# Varying a nanobody against the toxin RelE

A glutamate projects from a helix of the target, the addiction module toxin RelE from unclassified Candidatus Rokubacteria, placing a negative charge beside a patch of leucine and isoleucine. This surface is the site for a 121-residue nanobody. All structures and changes in binding described here are computed predictions, not laboratory measurements.

Target sequence: MSPWRVDEYRTAAGHSPIRGFIDDLDKDAQADALALIRLAEEYGNRLREPHSKALGGGLFELRRNQVRMFYIFEPGRIVRLLSGVVKKQDRIPPAVLEQARAYQREWEERRAPAKKK

Starting nanobody: EVQLVESGGGLVQPGGSLRLSCAASGFTIKYDIMYWVRQAPGKGLEWVSEILGVFGSTKYPDSVKGRFTISRDNAKNTLYLQMNSLRPEDTAVYYCAKLDFRGPRGELDYRGQGTLVTVSS

Co-folded model of the target and the binder:
Amino acid sequence: MSPWRVDEYRTAAGHSPIRGFIDDLDKDAQADALALIRLAEEYGNRLREPHSKALGGGLFELRRNQVRMFYIFEPGRIVRLLSGVVKKQDRIPPAVLEQARAYQREWEERRAPAKKK
Amino acid sequence: EVQLVESGGGLVQPGGSLRLSCAASGFTIKYDIMYWVRQAPGKGLEWVSEILGVFGSTKYPDSVKGRFTISRDNAKNTLYLQMNSLRPEDTAVYYCAKLDFRGPRGELDYRGQGTLVTVSS
């Protein structure tokens, strides 16, 4: 089976929300994020609950302890990480999810058909 | 079995450079937080660099920032520390170390036997 690759989303300005998120985590949460990335590279689209949850519309979340990282699949066995949050409550704030979907839309628009240059 | 083996230490004059290596086995450094730490004679351990996982973000304390560079070669499973503009106060035994992200919590699990760096005229 070909290996999966985890890659990061970058805004048009070159900023990576997911890299900034991971860099700012405490060490326990950084270890959780790295464990999730390893699982995503090992399992790809075979990853299931409790480590991954489908959110609809092609958006997914990786889950370990309090760490949540939002991602999409891309052709070529790629998991693209968009953004993350440390879950402090029973549910993820709607604004956090809305931001992840905005990153998904922005990225997918940039990937739109080749004649759209 | 996790093993970390440091090498590349030696005697160097102030202002000189050295490159340390850490050969890792028993785990994949790409998915860990890897560190260089040092212990000067009669002192405690001091963190001197960190490299974070798959994206490779790096951190340094002010005492070495701009002079030391941590890097890795994932294909060789090897960690490096490039030390430039060395000063006598950099004299220490240097260790590489890892954080075990597979455990119930992240902790500094392993450290090698170290490699001695002496900076002296």

Numbering is sequential along each chain and follows no antibody scheme. At the start, binder Lys30 and Tyr31 in CDR1 meet that glutamate, target Glu41. CDR2 reaches across helix and strand residues, and CDR3 touches target Ala31. Each step is compared with the reference, the best design so far.

## Step 1: p.Phe101Tyr

Q: What does adding a hydroxyl to CDR3's Phe101 do?

A: The mutation is predicted to be harmless, and the reference stays. Both rings rest on target Ala31. Tyrosine adds a hydrogen bond to target Arg64, with no evident benefit.

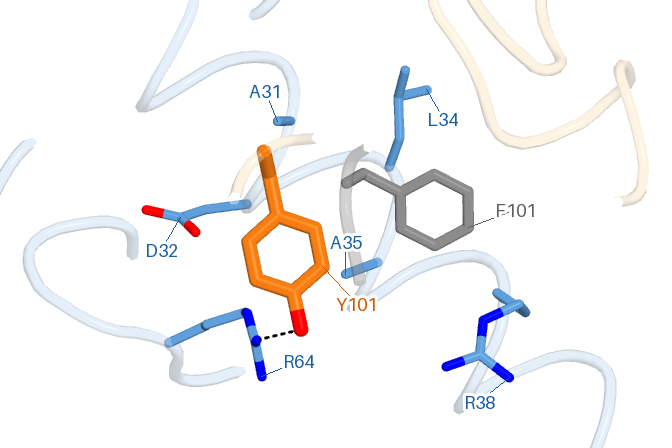
Close-up of p.Phe101Tyr, with the old side chain gray, the new one orange, and target residues including Ala31 and Arg64 blue. Dashes in these pictures mark polar contacts in a single prediction; the text goes by what most predictions agree on, which may be fewer bonds.

## Step 2: p.Ile33Arg

Q: How does arginine fare in place of CDR1's Ile33?

A: It is predicted to be very harmful. Isoleucine lies against target Leu34, whereas the variant cannot be placed reliably. A long, charged side chain probably suits this nonpolar spot poorly.

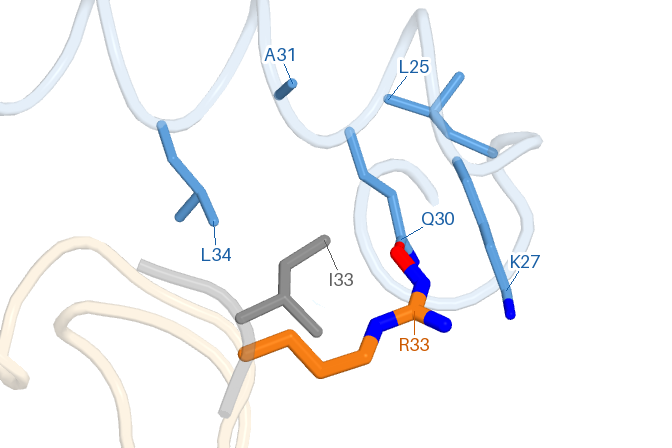
The mutation p.Ile33Arg beside target Lys27, Gln30 and Leu34.

## Step 3: p.Val54His and p.Gly106Asn

Q: What follows from histidine at 54 in CDR2 and asparagine at 106 in CDR3?

A: The pair is predicted to improve binding and is carried forward. Histidine keeps valine's contact with target Ile37, and also leans on target Val6 and hydrogen-bonds to its backbone. Binder residue 106 has no lasting contact before or after, so histidine is the likelier contributor, though this step does not isolate it.

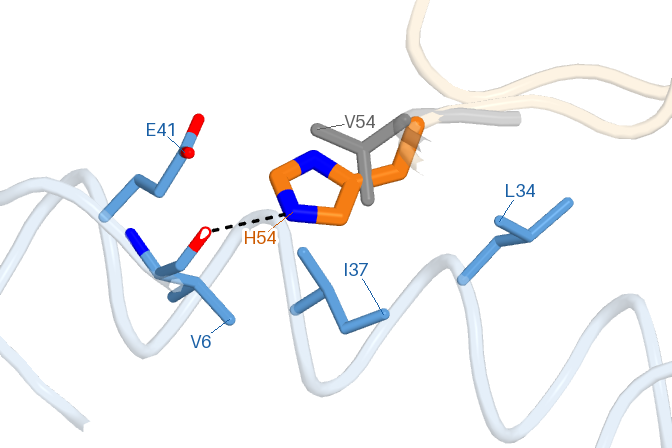
The mutation p.Val54His with target Val6 and Ile37.

## Step 4: p.Phe55Asp and p.Leu99Glu

Q: What if CDR2's Phe55 and CDR3's Leu99 both become acidic?

A: Together they are predicted to impair binding severely. Phe55 nestles among target Asp7, Glu8, Arg19, Ile22 and Leu81, while Leu99 meets target Lys27. No dependable complex emerges afterward. Lost packing and repulsion from the target's acids are plausible causes, but the mutations' shares are unknown.

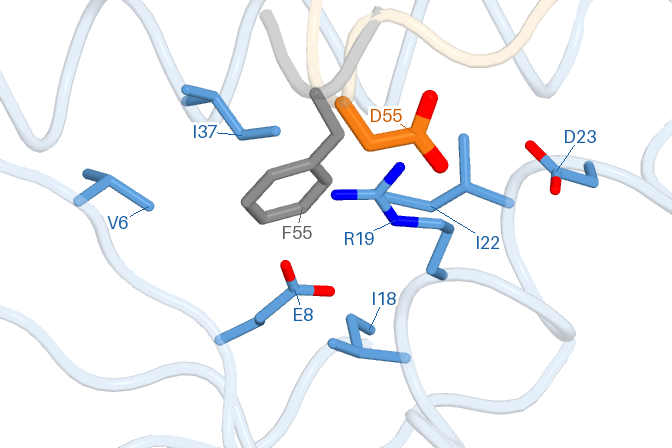
The mutation p.Phe55Asp, overlaid on the earlier design's pose, near target Glu8, Arg19 and Ile22.

## Step 5: p.Tyr31Phe

Q: What happens when CDR1's Tyr31 becomes phenylalanine?

A: This is predicted to be very harmful. The ring still contacts target Ile37, Arg38 and Glu41, but the hydrogen bond to Glu41 disappears, as does binder Phe55's contact with target Asp7. The hydroxyl appears to be an important anchor.

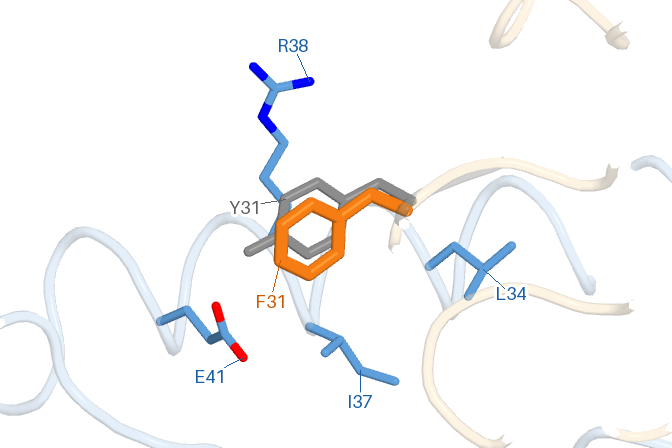
The mutation p.Tyr31Phe beside target Ile37, Arg38 and Glu41.

## Step 6: p.Arg102Asn

Q: How does asparagine compare with arginine at 102 in CDR3?

A: Asparagine is predicted to be helpful and joins the reference. Neither side chain touches the target consistently, so contacts do not explain the gain.

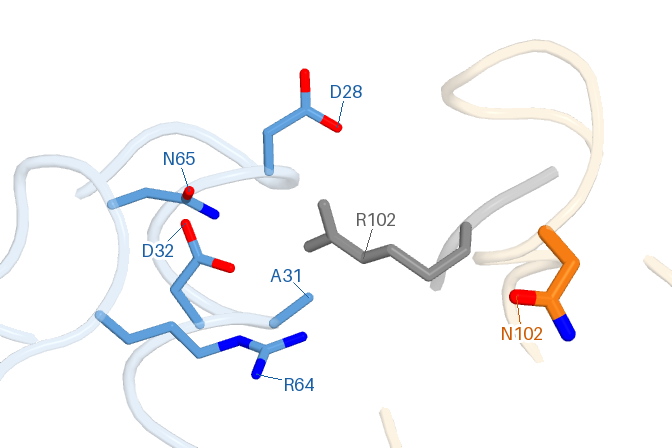
The mutation p.Arg102Asn with target Asp28, Asp32 and Arg64.

## Step 7: p.His54Arg

Q: What does arginine do at position 54 of CDR2?

A: It is predicted to impair binding greatly. Histidine fits against target Val6 and Ile37 and bonds to the Val6 backbone, while the arginine variant has no trustworthy placement. Its length or charge may be incompatible with that fit.

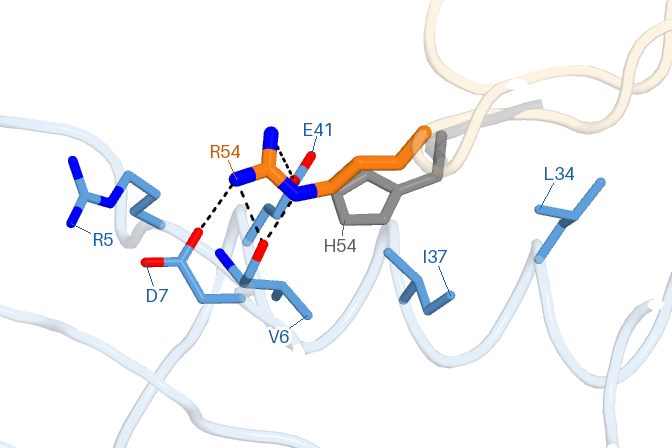
The mutation p.His54Arg near target Arg5, Val6 and Ile37.

## Step 8: p.Tyr31Trp and p.Leu52Trp

Q: What comes of tryptophan at both 31 in CDR1 and 52 in CDR2?

A: The combination is predicted to be very harmful. In the reference, Tyr31 bonds to target Glu41 and Leu52 rests on target Gln30. The variant's position is uncertain. Either larger side chain might crowd the interface, and Tyr31's hydroxyl is gone too.

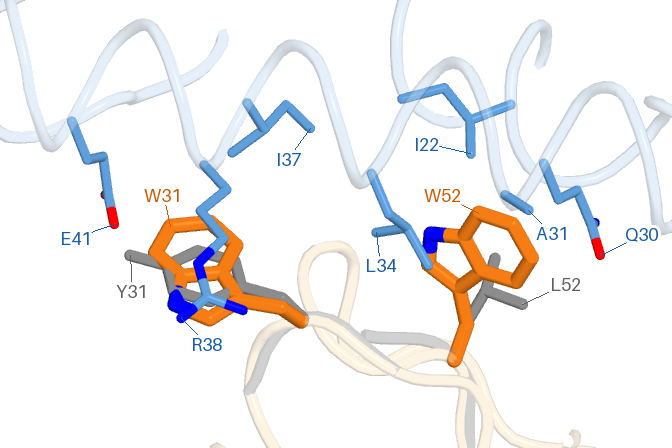
The mutations p.Tyr31Trp and p.Leu52Trp, overlaid on the earlier design's pose, with target Gln30, Leu34 and Glu41.

## Step 9: p.His54Gly

Q: What if CDR2's His54 becomes glycine?

A: Glycine is predicted to be harmful. It only grazes target Leu34 and Ile37, giving up histidine's packing and hydrogen bond at target Val6. Binder Tyr31 also loses target Ile37. A new hydrogen bond from binder Ser57 to target Arg19 apparently does not compensate.

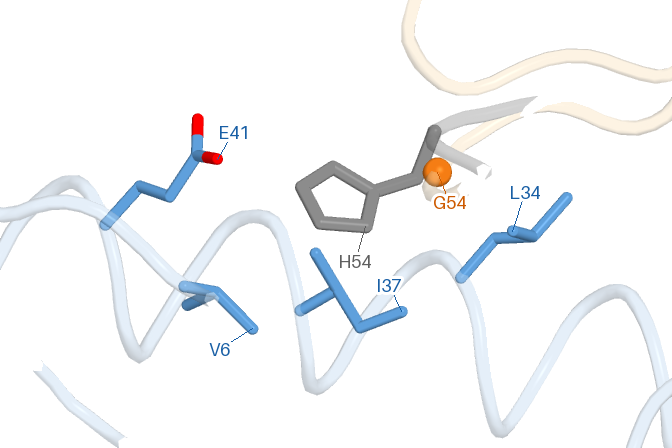
The mutation p.His54Gly with target Val6, Leu34 and Ile37.

## Step 10: p.Phe55Met

Q: How does methionine fare in place of CDR2's Phe55?

A: The swap is predicted to impair binding severely. Phenylalanine bridges target strand and helix residues, including Leu81 and Ile22, and makes a backbone hydrogen bond to target Arg19. Methionine yields no convincing arrangement, suggesting that the ring's shape matters beyond its nonpolar character.

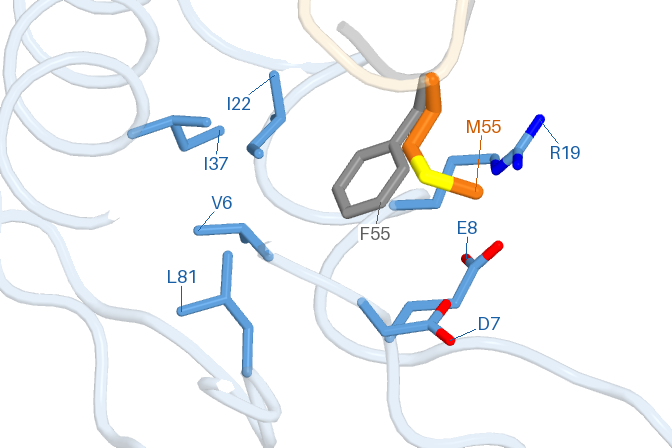
The mutation p.Phe55Met, overlaid on the earlier design's pose, among target Glu8, Arg19, Ile22 and Leu81.

## Step 11: p.Gly53Tyr and p.Asn106Arg

Q: What do tyrosine at 53 in CDR2 and arginine at 106 in CDR3 bring?

A: They are predicted to be very harmful together. Where glycine brushes target Leu34, tyrosine presses on both Leu34 and Ile37. Arginine reaches target Asp28, and binder Ile33 gains contact with Leu34. However, binder Tyr31 and His54 both lose Ile37. The new contacts may displace more valuable ones, though neither mutation is tested alone.

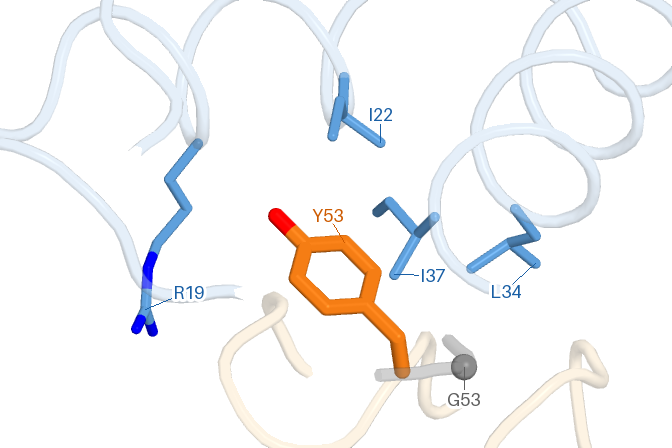
The mutation p.Gly53Tyr beside target Leu34 and Ile37.

## Step 12: p.Tyr31Lys and p.Ser57Arg

Q: What if CDR1's Tyr31 and CDR2's Ser57 both become basic?

A: This pairing is predicted to impair binding greatly. Tyr31 and Ser57 hydrogen-bond to target Glu41 and Asp23, respectively, and the variant cannot be docked with confidence. Opposite charges alone seem insufficient to replace that geometry, although either mutation could be responsible.

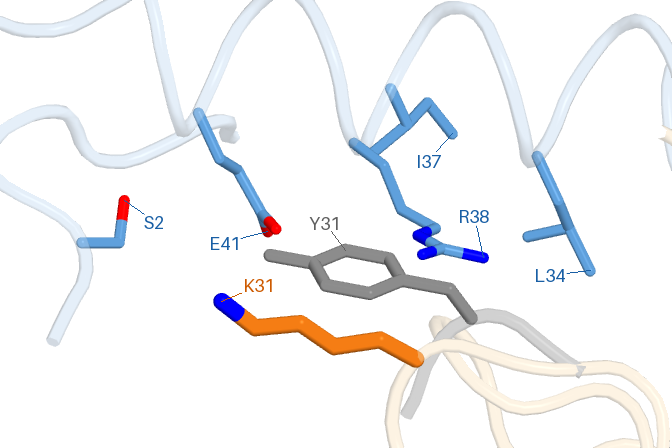
The mutation p.Tyr31Lys near target Arg38 and Glu41.

## Step 13: p.Leu52Asn and p.Gly53Met

Q: How does CDR2 respond to asparagine at 52 and methionine at 53?

A: The double mutation is predicted to be very harmful. Leucine's contact with target Gln30 and glycine's light touch on target Leu34 give way to an unresolved interface. Lost packing, crowding at 53 or an altered loop shape could each contribute.

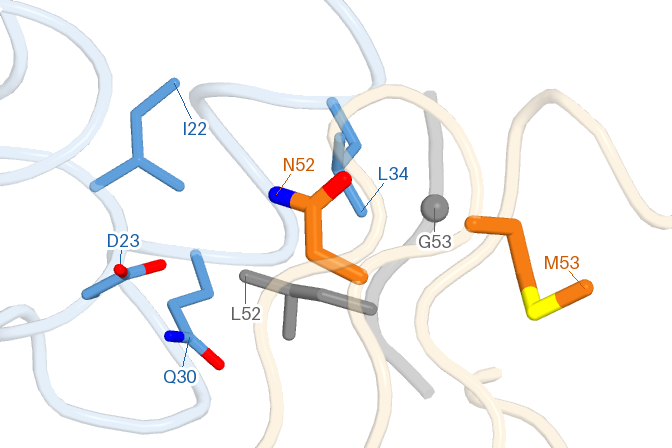
The mutations p.Leu52Asn and p.Gly53Met with target Gln30 and Leu34.

## Step 14: p.Tyr31His

Q: How does histidine compare with tyrosine at 31 in CDR1?

A: Histidine is predicted to impair binding. It loses target Ile37 and Glu41 but stays against target Arg38 and hydrogen-bonds to it, while binder Ile33 picks up target Leu34. The substitute bond may explain why the setback is smaller than with phenylalanine.

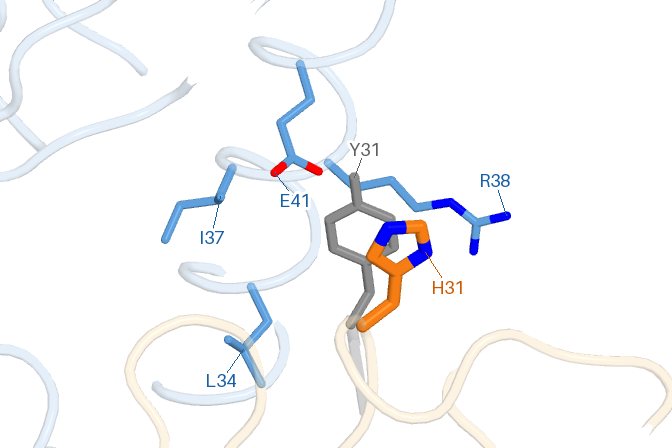
The mutation p.Tyr31His beside target Ile37, Arg38 and Glu41.

## Step 15: p.Tyr35Pro

Q: What does proline do in place of CDR1's Tyr35?

A: It is predicted to be very harmful. Tyrosine only skims target Lys27, and proline makes no stable contact. Binder Ile33 now meets target Lys27 and Gln30, while binder Tyr31 loses target Ile37. Proline restricts the backbone and lacks an amide hydrogen, so it may distort the support for CDR1.

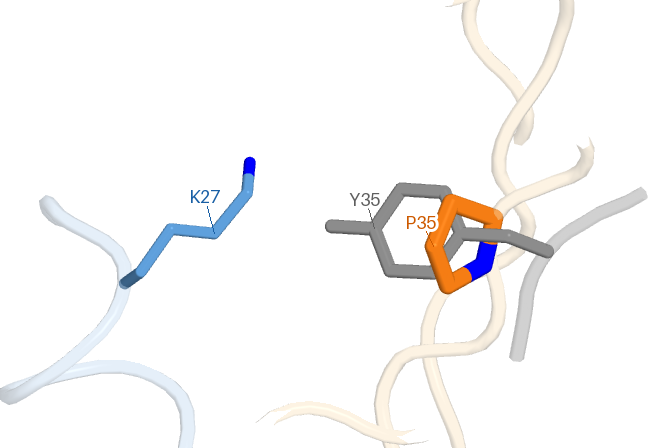
The mutation p.Tyr35Pro with target Lys27.

## Step 16: p.Phe101Thr

Q: What happens when CDR3's Phe101 becomes threonine?

A: Threonine is predicted to improve binding and is kept. It retains the contact with target Ala31, and binder Ile33 settles against target Leu34. The smaller residue may ease the fit, but that Ile33 contact also appears in poorer variants and cannot fully explain the gain.

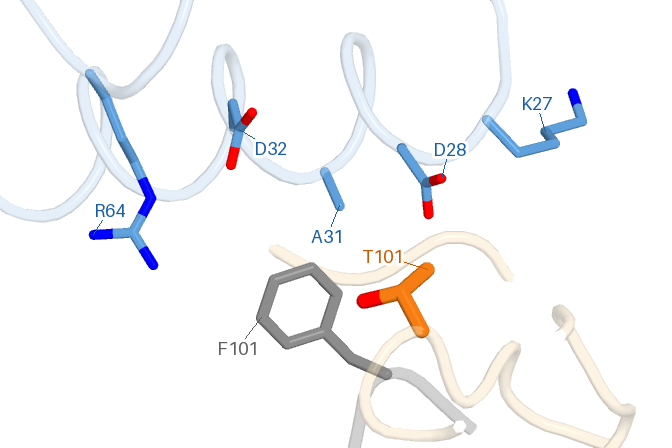
The mutation p.Phe101Thr near target Asp28, Ala31 and Asp32.

## The design with p.Val54His, p.Phe101Thr, p.Arg102Asn and p.Gly106Asn

The best design overall carries these four mutations. It is predicted to bind far better than the start, with a confidently modelled interface.

Final nanobody: EVQLVESGGGLVQPGGSLRLSCAASGFTIKYDIMYWVRQAPGKGLEWVSEILGHFGSTKYPDSVKGRFTISRDNAKNTLYLQMNSLRPEDTAVYYCAKLDTNGPRNELDYRGQGTLVTVSS

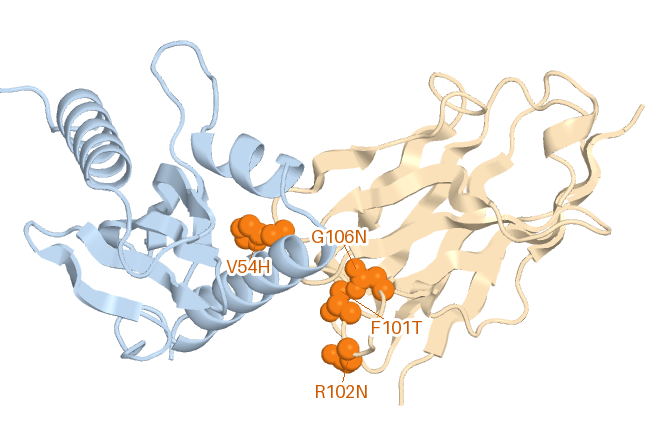
The whole final complex, with the target pale blue, the binder pale orange and the side chains that differ from the start as orange spheres.

## What this target wants from a binder

The predictions favor an interface carried by CDR1 and CDR2. Binder position 31 does best with tyrosine, whose ring lies along the target helix while its hydroxyl bonds to Glu41. Position 55 favors phenylalanine between the target's strands and helix, and position 54 favors histidine, which reaches the backbone of target Val6. Nonpolar isoleucine suits position 33.

In CDR3, the predictions favor modestly sized, neutral polar residues at 101 and 102. The salt bridges from binder Lys30 to target Glu41 and from binder Glu50 to target Lys27 persist, but no step tests them.

The predictions argue against arginine at binder positions 33 and 54, glycine at 54, methionine at 55 and proline at 35. Keeping binder Leu52, Gly53, Ser57 and Leu99 also looks prudent, though that evidence comes only from paired mutations.